Target, a GntR family transcriptional regulator from Actinomycetes (possibly one domain of it): MTGGVQRPIKQSEIVARAITDQIVNEALAEGTRLPNERQMLDTYKVGRSTLREALRLLESRGILTIRAGRDGGPIVRQPRAADLGEALTLLMQYQDVPFSKLFEARQALEPMLARMAASNIDDETIARLKSINKEITDNIDDRDVFRAKNVEFHEVIAAAANSPVLELLTAMLESVADGLAFGVVAGDFTHQHRTNAIKAHERIIKALAARSAEAAEKEMRRHLDEGNKAWKAAYRDLPRRPWAASMAASGRNGF

Starting design, a 63-residue minibinder: MLTDKQLREILFKNLREYMIENEGAEPDDSISDEEFLLKNGMTKKDLEDEAEAFKFVYLWLNR

Folding the sequences together gives this model.
Amino acid sequence: MTGGVQRPIKQSEIVARAITDQIVNEALAEGTRLPNERQMLDTYKVGRSTLREALRLLESRGILTIRAGRDGGPIVRQPRAADLGEALTLLMQYQDVPFSKLFEARQALEPMLARMAASNIDDETIARLKSINKEITDNIDDRDVFRAKNVEFHEVIAAAANSPVLELLTAMLESVADGLAFGVVAGDFTHQHRTNAIKAHERIIKALAARSAEAAEKEMRRHLDEGNKAWKAAYRDLPRRPWAASMAASGRNGF
Amino acid sequence: MLTDKQLREILFKNLREYMIENEGAEPDDSISDEEFLLKNGMTKKDLEDEAEAFKFVYLWLNR
């Protein structure tokens, strides 16, 4: 009869949920200082270790950060796709997943997002994409600007797809390793590659302006394929420490 | 673990080969890989930035 009794939810999880609900219900802005530890102990009627565990859970979820010092304590923080990217980074490192697999994921998602964007994109967003591409062109020799604006170009398209979960997934992938995997190695290491990227962006914009889902998908895929080829060539012979791989597997691709 | 110099040597060789195979750059065995890349459209800042990225990926693979 009672054989299905579940372990109760930990008090720390109950407290974490209560704090989350307060942040959401009161629409607390990023940077808002929450009550200090003493005040929270009084409010939630739990032990100190339980409260600290709850706060650590919330910090790991990106909902708050703990600031040390006199004016310290929990500060409201908006969760970011980068928080998921940090988790994915650790998982990839733990499982010995090569960076090249990020390009496979990008290849699956971004052309589809471009296809979806073609149905939803408005003229103001197309003008924004043109402006971004002009800024890239005007700053072609400033690679930091080029990379930042290239990221922005892809982000604007993903947002125009009106698919919030897919958009979050692409942002998560972009943020792996603090964004180094995507921005630096998108095949932009020569002036010719940067020129080719600008032309690829023009073809994508043209497809979006024509509202052609098939052309937008095709041109985005072509663009990503061009970058992936250049990246694979540059990183071809990068040695890999073999400890876990050589002990467990045979013939796996390095990188 | 590879040194910064060794990592740059691997990277610059790979970039040189890519330019020859895919961008029509003319082989030139009389100059270093670094000199070749500078001759064919990369700046010293480009080389430094790529070397830093390459090292980061190397450290990623060899944690």
């Amino acid at each position: 009869m009672t054989g299905g009794v579940q372990r109760p939810i930990k008090q720390s999880e109950i407290v974490a949920r209560a704090i989350t609900d307060q942040i959401v219900n009161e629409a607390l802005a990023e940077g808002t200082r929450l009550p200090n530890e003493r005040q929270m102990l009084d409010t939630y009627k739990v032990g100190r270790s339980t409260l600290r565990e709850a706060l650590r859970l919330l910090e790991s979820r990106g909902i708050l950060t703990i600031r040390a010092g006199r004016d310290g304590g929990p500060i409201v923080r908006q969760p970011r796709a980068a928080d998921l990217g940090e988790a994915l980074t650790l998982l990839m490192q733990y499982q010995d997943v090569p960076f090249s697999k990020l390009f496979e994921a990008r290849q699956a998602l971004e052309p589809m997002l471009a296809r979806m964007a073609a149905s939803n994109i408005d003229d103001e967003t197309i003008a924004r994409l043109k402006s971004i591409n002009k800024e890239i062109t005007d700053n072609i020799d400033d690679r930091d600007v080029f990379r930042a604006k290239n990221v922005e170009f892809h982000e604007v398209i993903a947002a125009a797809a009106n698919s919030p979960v897919l958009e979050l997934l692409t942002a998560m992938l972009e943020s792996v390793a603090d964004g180094l995997a995507f921005g630096v190695v998108a095949g932009d290491f020569t002036h010719q590659h940067r020129t080719n990227a600008i032309k690829a962006h023009e073809r994508i914009i043209k497809a979006l302006a024509a509202r052609s889902a098939e052309a937008a998908e095709k041109e985005m895929r072509r663009h990503l394929d061009e970058g992936n080829k250049a990246w694979k060539a540059a990183y071809r012979d990068l040695p890999r420490r073999p400890w876990a791989a050589s002990m467990a597997a045979s013939g796996r691709n390095g990188f | 673990m590879l040194t910064d110099k060794q990592l740059r040597e691997i990277l610059f060789k790979n970039l040189r080969e890519y330019m020859i195979e895919n961008e029509g750059a003319e082989p030139d065995d009389s100059i270093s890989d670094e000199e070749f890349l500078l001759k064919n459209g990369m700046t010293k800042k480009d080389l430094e930035d790529e070397a830093e990225a390459f090292k980061f990926v190397y450290l990623w693979l060899n944690r």

The site on the target included a hydrophobic patch (Phe99, Ala177, Leu180, Tyr235, Leu238), a stretch around Phe189 and Thr190, and the basic residues Arg143, Arg147, Lys229 and Arg236. The binder faced it mainly with helices 1 and 3. Below, residues numbered up to 63 belong to the binder and all higher numbers to the target. Every structure and every effect on binding is a model's prediction, presumably a reasonable guess, and none was measured.

The E17R/F54L variant was a poorer predicted binder than the starting design. Glu17 had formed a salt bridge with the target's Arg236, and Phe54 had rested against Tyr235 and Leu238. The variant could not be placed reliably, so its contacts were unknown. Arginine facing arginine, the loss of the aromatic ring, or both may have been responsible.

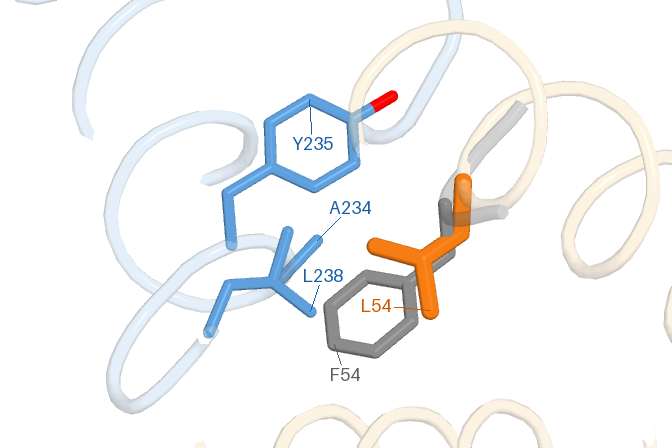
F54L near the target's Ala234, Tyr235 and Leu238, with the old side chain gray, the new one orange and target residues blue. Dashes in these pictures mark polar contacts in a single prediction; the text follows the consensus of the predictions, so the two can differ.

With L61K/R63T, predicted affinity was far lower. Leu61 had lain against the target's Leu238, while Arg63 had touched Gln93 and hydrogen-bonded through its backbone to Arg241. No dependable pose emerged here either. A charged lysine plausibly suited the hydrophobic contact poorly, but the two replacements could not be separated.

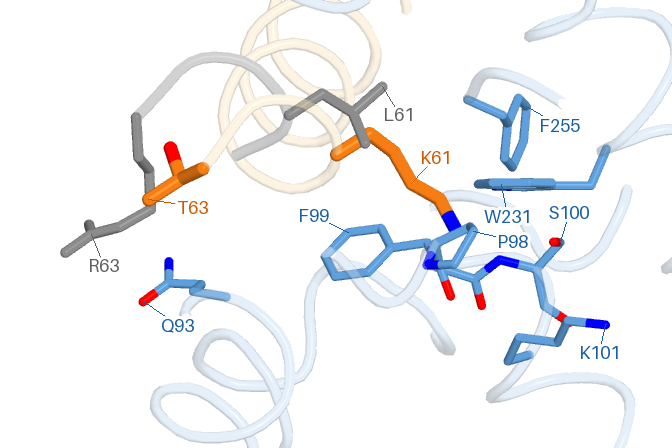
R63T and L61K, laid onto the earlier design's pose, near the target's Gln93, Phe99 and Trp231.

N22Y/F56K was about level with the starting design by the score and was not kept. In helix 1, Tyr22 leaned on Lys229 where asparagine had made a hydrogen bond. In helix 3, Lys56 retained the phenylalanine's contact with Leu180 but lost Phe99 and Ala177. New contacts from Val57 to Leu180 and from the Trp60 backbone to Gln93 may have compensated.

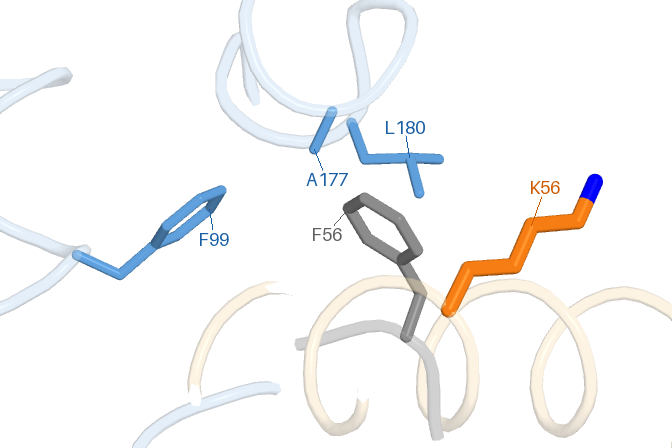
F56K beside the target's Phe99, Ala177 and Leu180.

N22D/N62Q was superior by the score and became the best design so far. Asp22 turned the hydrogen bond with Lys229 into a salt bridge. Gln62 kept a hydrogen bond to the Pro239 backbone but gave up the asparagine's contacts with Arg241. Elsewhere, the binder's Lys45 paired with Asp144. The added charge pairs offered a likely explanation, although neither replacement was tested alone.

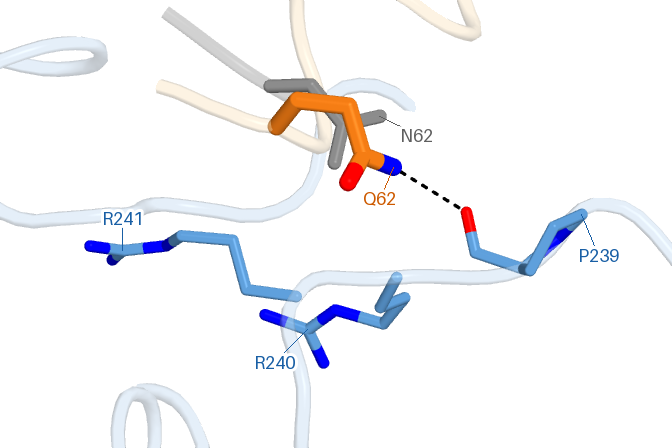
N62Q beside the target's Pro239, Arg240 and Arg241.

Predicted affinity fell with Y18F/R63S. Lacking the tyrosine hydroxyl, Phe18 lost the hydrogen bond and packing with His193, though it stayed on Ala230 and Ala233 and reached Lys229. The short Ser63 only grazed Gln93 and Arg241, and Ile10 left Asp237. Any of these losses could have contributed.

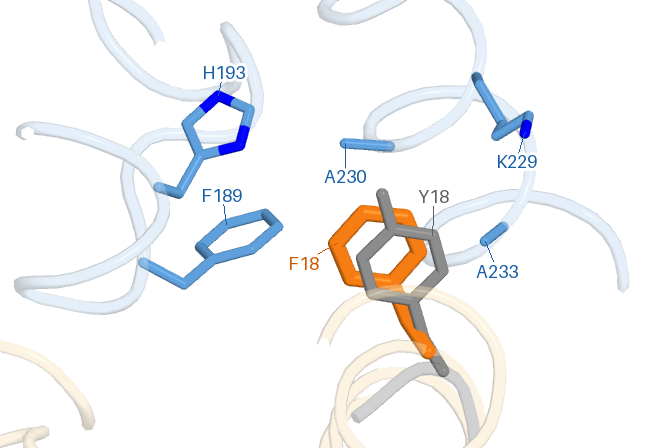
Y18F among the target's Phe189, His193, Lys229, Ala230 and Ala233.

D49Y/W60Y gave a better predicted binder, and both helix 3 replacements were carried forward. Asp49 had hardly reached Arg143, whereas Tyr49 lay against Arg143 and Arg147 and hydrogen-bonded to Asp144. A tyrosine ring can cover arginine side chains while its hydroxyl serves a nearby acid, which may explain the gain. Tyr60 touched Ala177 in place of the tryptophan's broader contact with Thr89, Met92, Gln93 and Phe99. Leu61 now reached Phe99, and Asn14 bonded to Asp237. Tyr18 lost His193, suggesting that this hydrogen bond was dispensable.

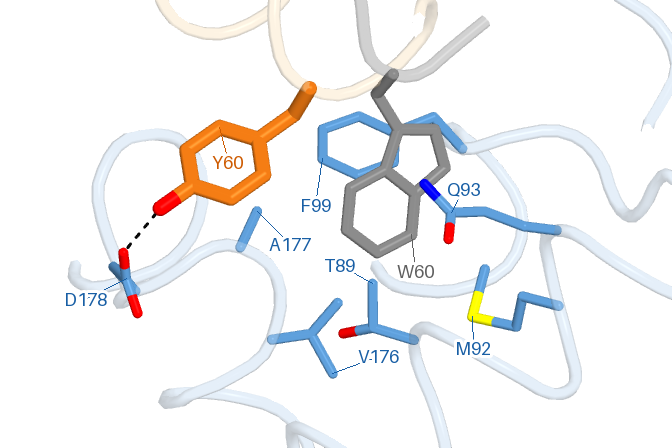
W60Y among the target's Thr89, Met92, Gln93, Phe99 and Ala177.

E17D/Y49D was far inferior by the score to the new best design. Asp17 preserved the salt bridge with Arg236, although neighboring Asn14 lost its packing on that arginine and its bond to Asp237. Asp49 again scarcely touched Arg143. Removing the tyrosine's contacts was the more evident cause, but the shorter acid at position 17 may have added to the cost.

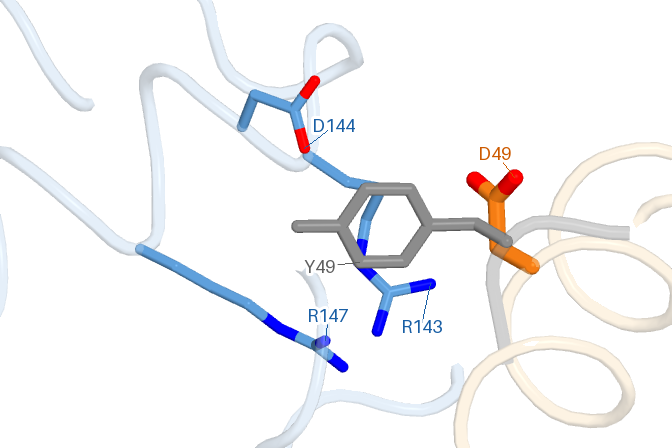
Y49D beside the target's Arg143, Asp144 and Arg147.

For I10A/L61N, predicted affinity was lower. Ile10 had only brushed Asp237, and alanine made no lasting contact. Leu61 had nestled among Phe99, Leu238 and Arg240, whereas Asn61 offered only a hydrogen bond between its backbone and that of Arg241. The Asn14 bond to Asp237 also disappeared. Lost hydrophobic packing at position 61 seemed the likelier reason.

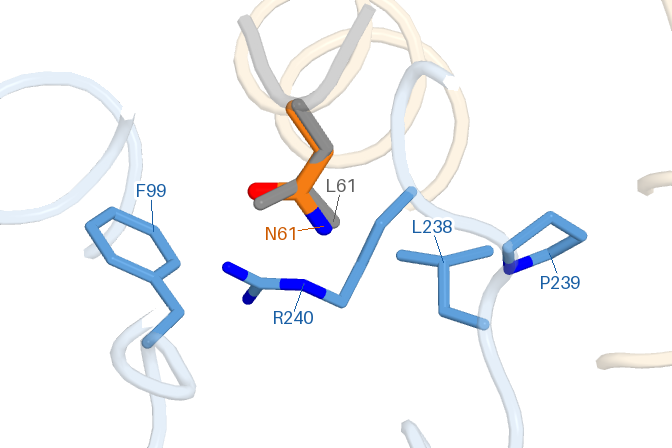
L61N near the target's Phe99, Leu238, Pro239 and Arg240.

Q62D/R63E produced a much poorer predicted binder. The pose shifted, and Asp62 exchanged the bond to Pro239 for a salt bridge with Arg240 and a backbone bond to Phe99, while approaching the like-charged Asp96. Glu63 bonded to Ser100 and touched Trp231, where arginine had merely skimmed Gln93. Meanwhile, Tyr58 left Pro239 and Leu61 left Leu238. The new polar contacts apparently did not repay the displaced packing.

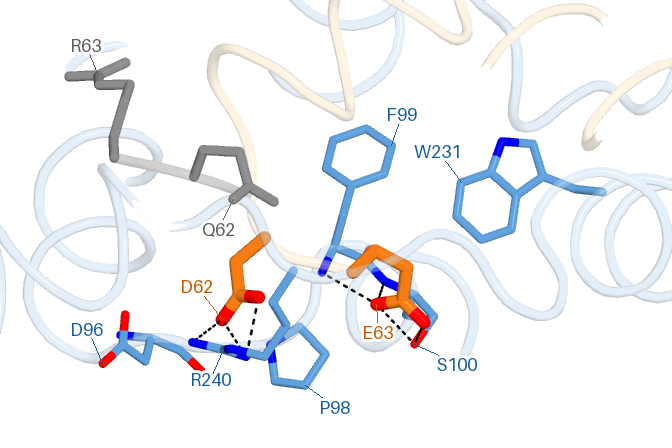
Q62D and R63E near the target's Asp96, Phe99, Ser100, Trp231 and Arg240, with the old binder laid onto the new pose.

Y49D/L61E proved inferior by the score. Asp49 formed a salt bridge with Arg147 but sat near the negative Asp144, the tyrosine's former hydrogen-bond partner. Glu61 paired with Arg240 and bonded to the Phe99 backbone, giving up the leucine's packing on Phe99 and Leu238. At these positions, charge pairs seemed an inadequate substitute for close packing.

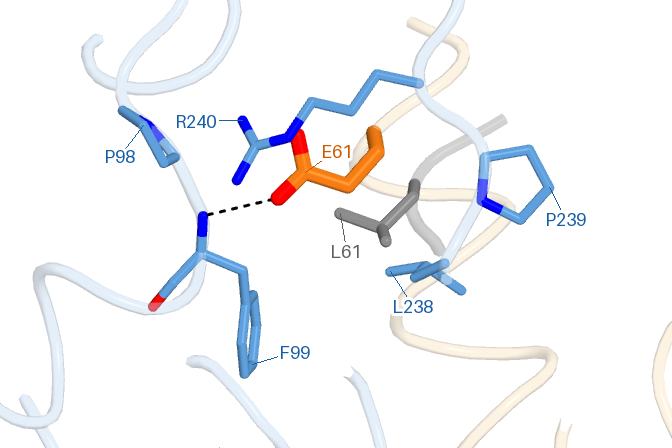
L61E near the target's Phe99, Leu238 and Arg240.

Predicted affinity dropped sharply with D22Y/Y49E. Tyr22 still touched Lys229 but could not form the salt bridge. Glu49 paired with Arg143 yet lost the tyrosine's contacts with Arg147 and Asp144. Helix 1 contacts also rearranged, with Tyr18 moving from Lys229 to Phe189. The blame could not be divided, but glutamate, like aspartate, appeared unable to stand in for Tyr49.

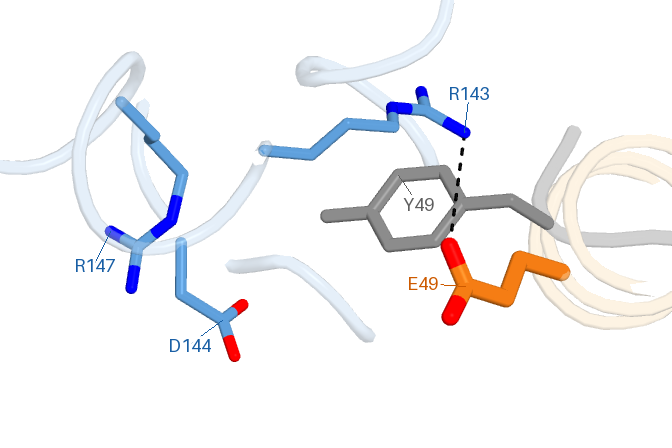
Y49E beside the target's Arg143, Asp144 and Arg147.

The E50L/R63D variant was a far poorer predicted binder. Leu50 kept the contact with Phe189 and removed a negative charge near Asp188, but forfeited salt bridges with both Arg143 and Arg147. Asp63 reached Ser100 and Trp231 in a shifted pose, as Glu63 had. Either the lost bridges or the acidic C-terminal residue could account for the result.

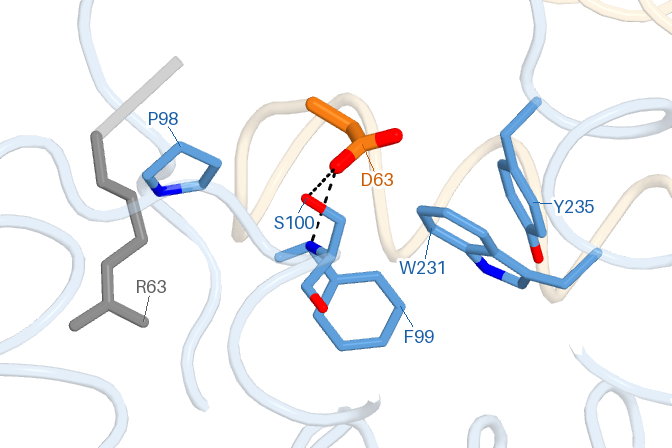
R63D near the target's Phe99, Ser100 and Trp231, with the old binder laid onto the new pose.

M19L/P27S had higher predicted affinity and took over as the best design so far. In helix 1, Leu19 settled against Thr190, which methionine had only grazed, and the binder's Met42 regained contact with the same threonine. Loop position 27 had no persistent target contact as proline or serine. Closer packing around Thr190 may have helped, though an indirect effect of the loop was not excluded.

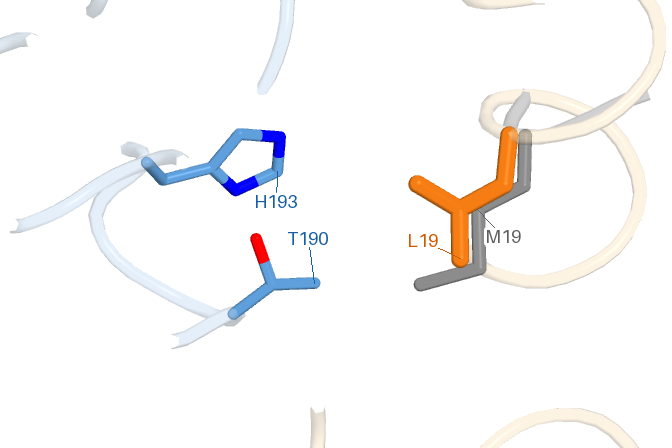
M19L beside the target's Thr190 and His193.

E9K/E52Q left predicted affinity essentially unchanged and was not adopted. Positions 9 in helix 1 and 52 in helix 3 made no stable target contact before or after. Tyr49 lost Asp144 and Arg147, and Glu50 lost its bridge to Arg147. The contacts did not explain why this carried no evident cost.

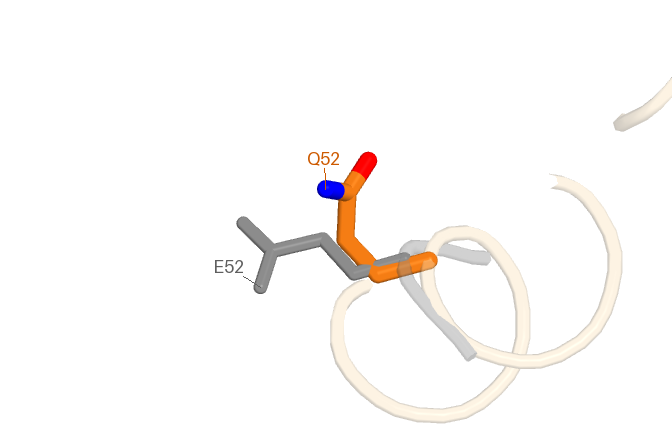
E52Q, with no target residue close enough to be drawn.

R16K/I31V was likewise comparable by the score and was set aside. Both conservative replacements, in helix 1 and the following loop, stayed clear of the target. The same Tyr49 and Glu50 contacts disappeared, suggesting that those with Asp144 and Arg147 were not individually essential.

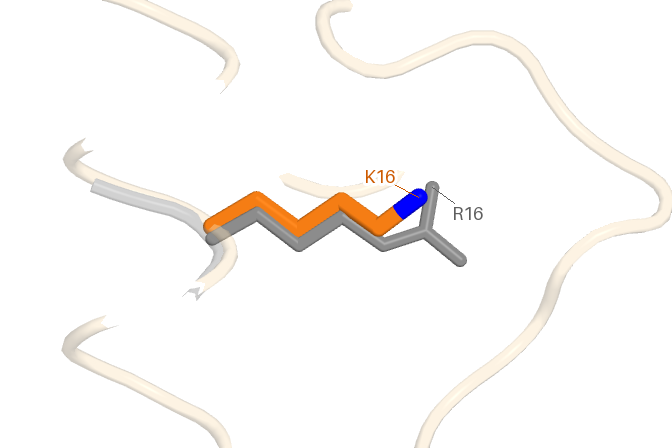
R16K, with no target residue close enough to be drawn.

The best design overall carried M19L/N22D/P27S/D49Y/W60Y/N62Q. It had a confidently modelled interface and was far superior to the starting design by the score.

Final design: MLTDKQLREILFKNLREYLIEDEGAESDDSISDEEFLLKNGMTKKDLEYEAEAFKFVYLYLQR

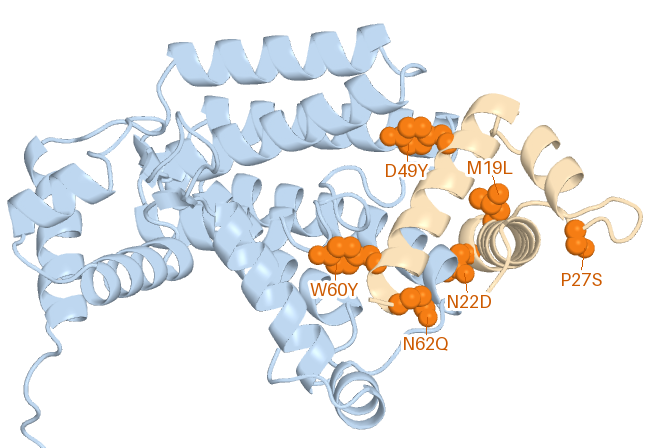
The final complex, with the target pale blue, the binder pale orange and the side chains that differ from the start as orange spheres.

Although replacements were always tested in pairs, the predictions favored a consistent pattern. Helix 3 covered the target's hydrophobic patch with Phe54, Val57, Tyr58, Tyr60 and Leu61, while Phe56 appeared more tolerant of change. Beside Arg143 and Arg147, the preferred arrangement was tyrosine at position 49 flanked by the acids Asp46 and Glu50. In helix 1, it was Glu17 facing Arg236, Asp22 facing Lys229, Tyr18 over Ala230 and Ala233, and Leu19 against Thr190, with Asn14 supplying hydrogen bonds. The predictions argued against acids at position 49, polar or charged residues at 61, and removal of the negative charge at 17 or 50. They also favored keeping Arg63 despite its faint final contacts: every variant that replaced it was a poorer predicted binder, and both with an acid there shifted the pose.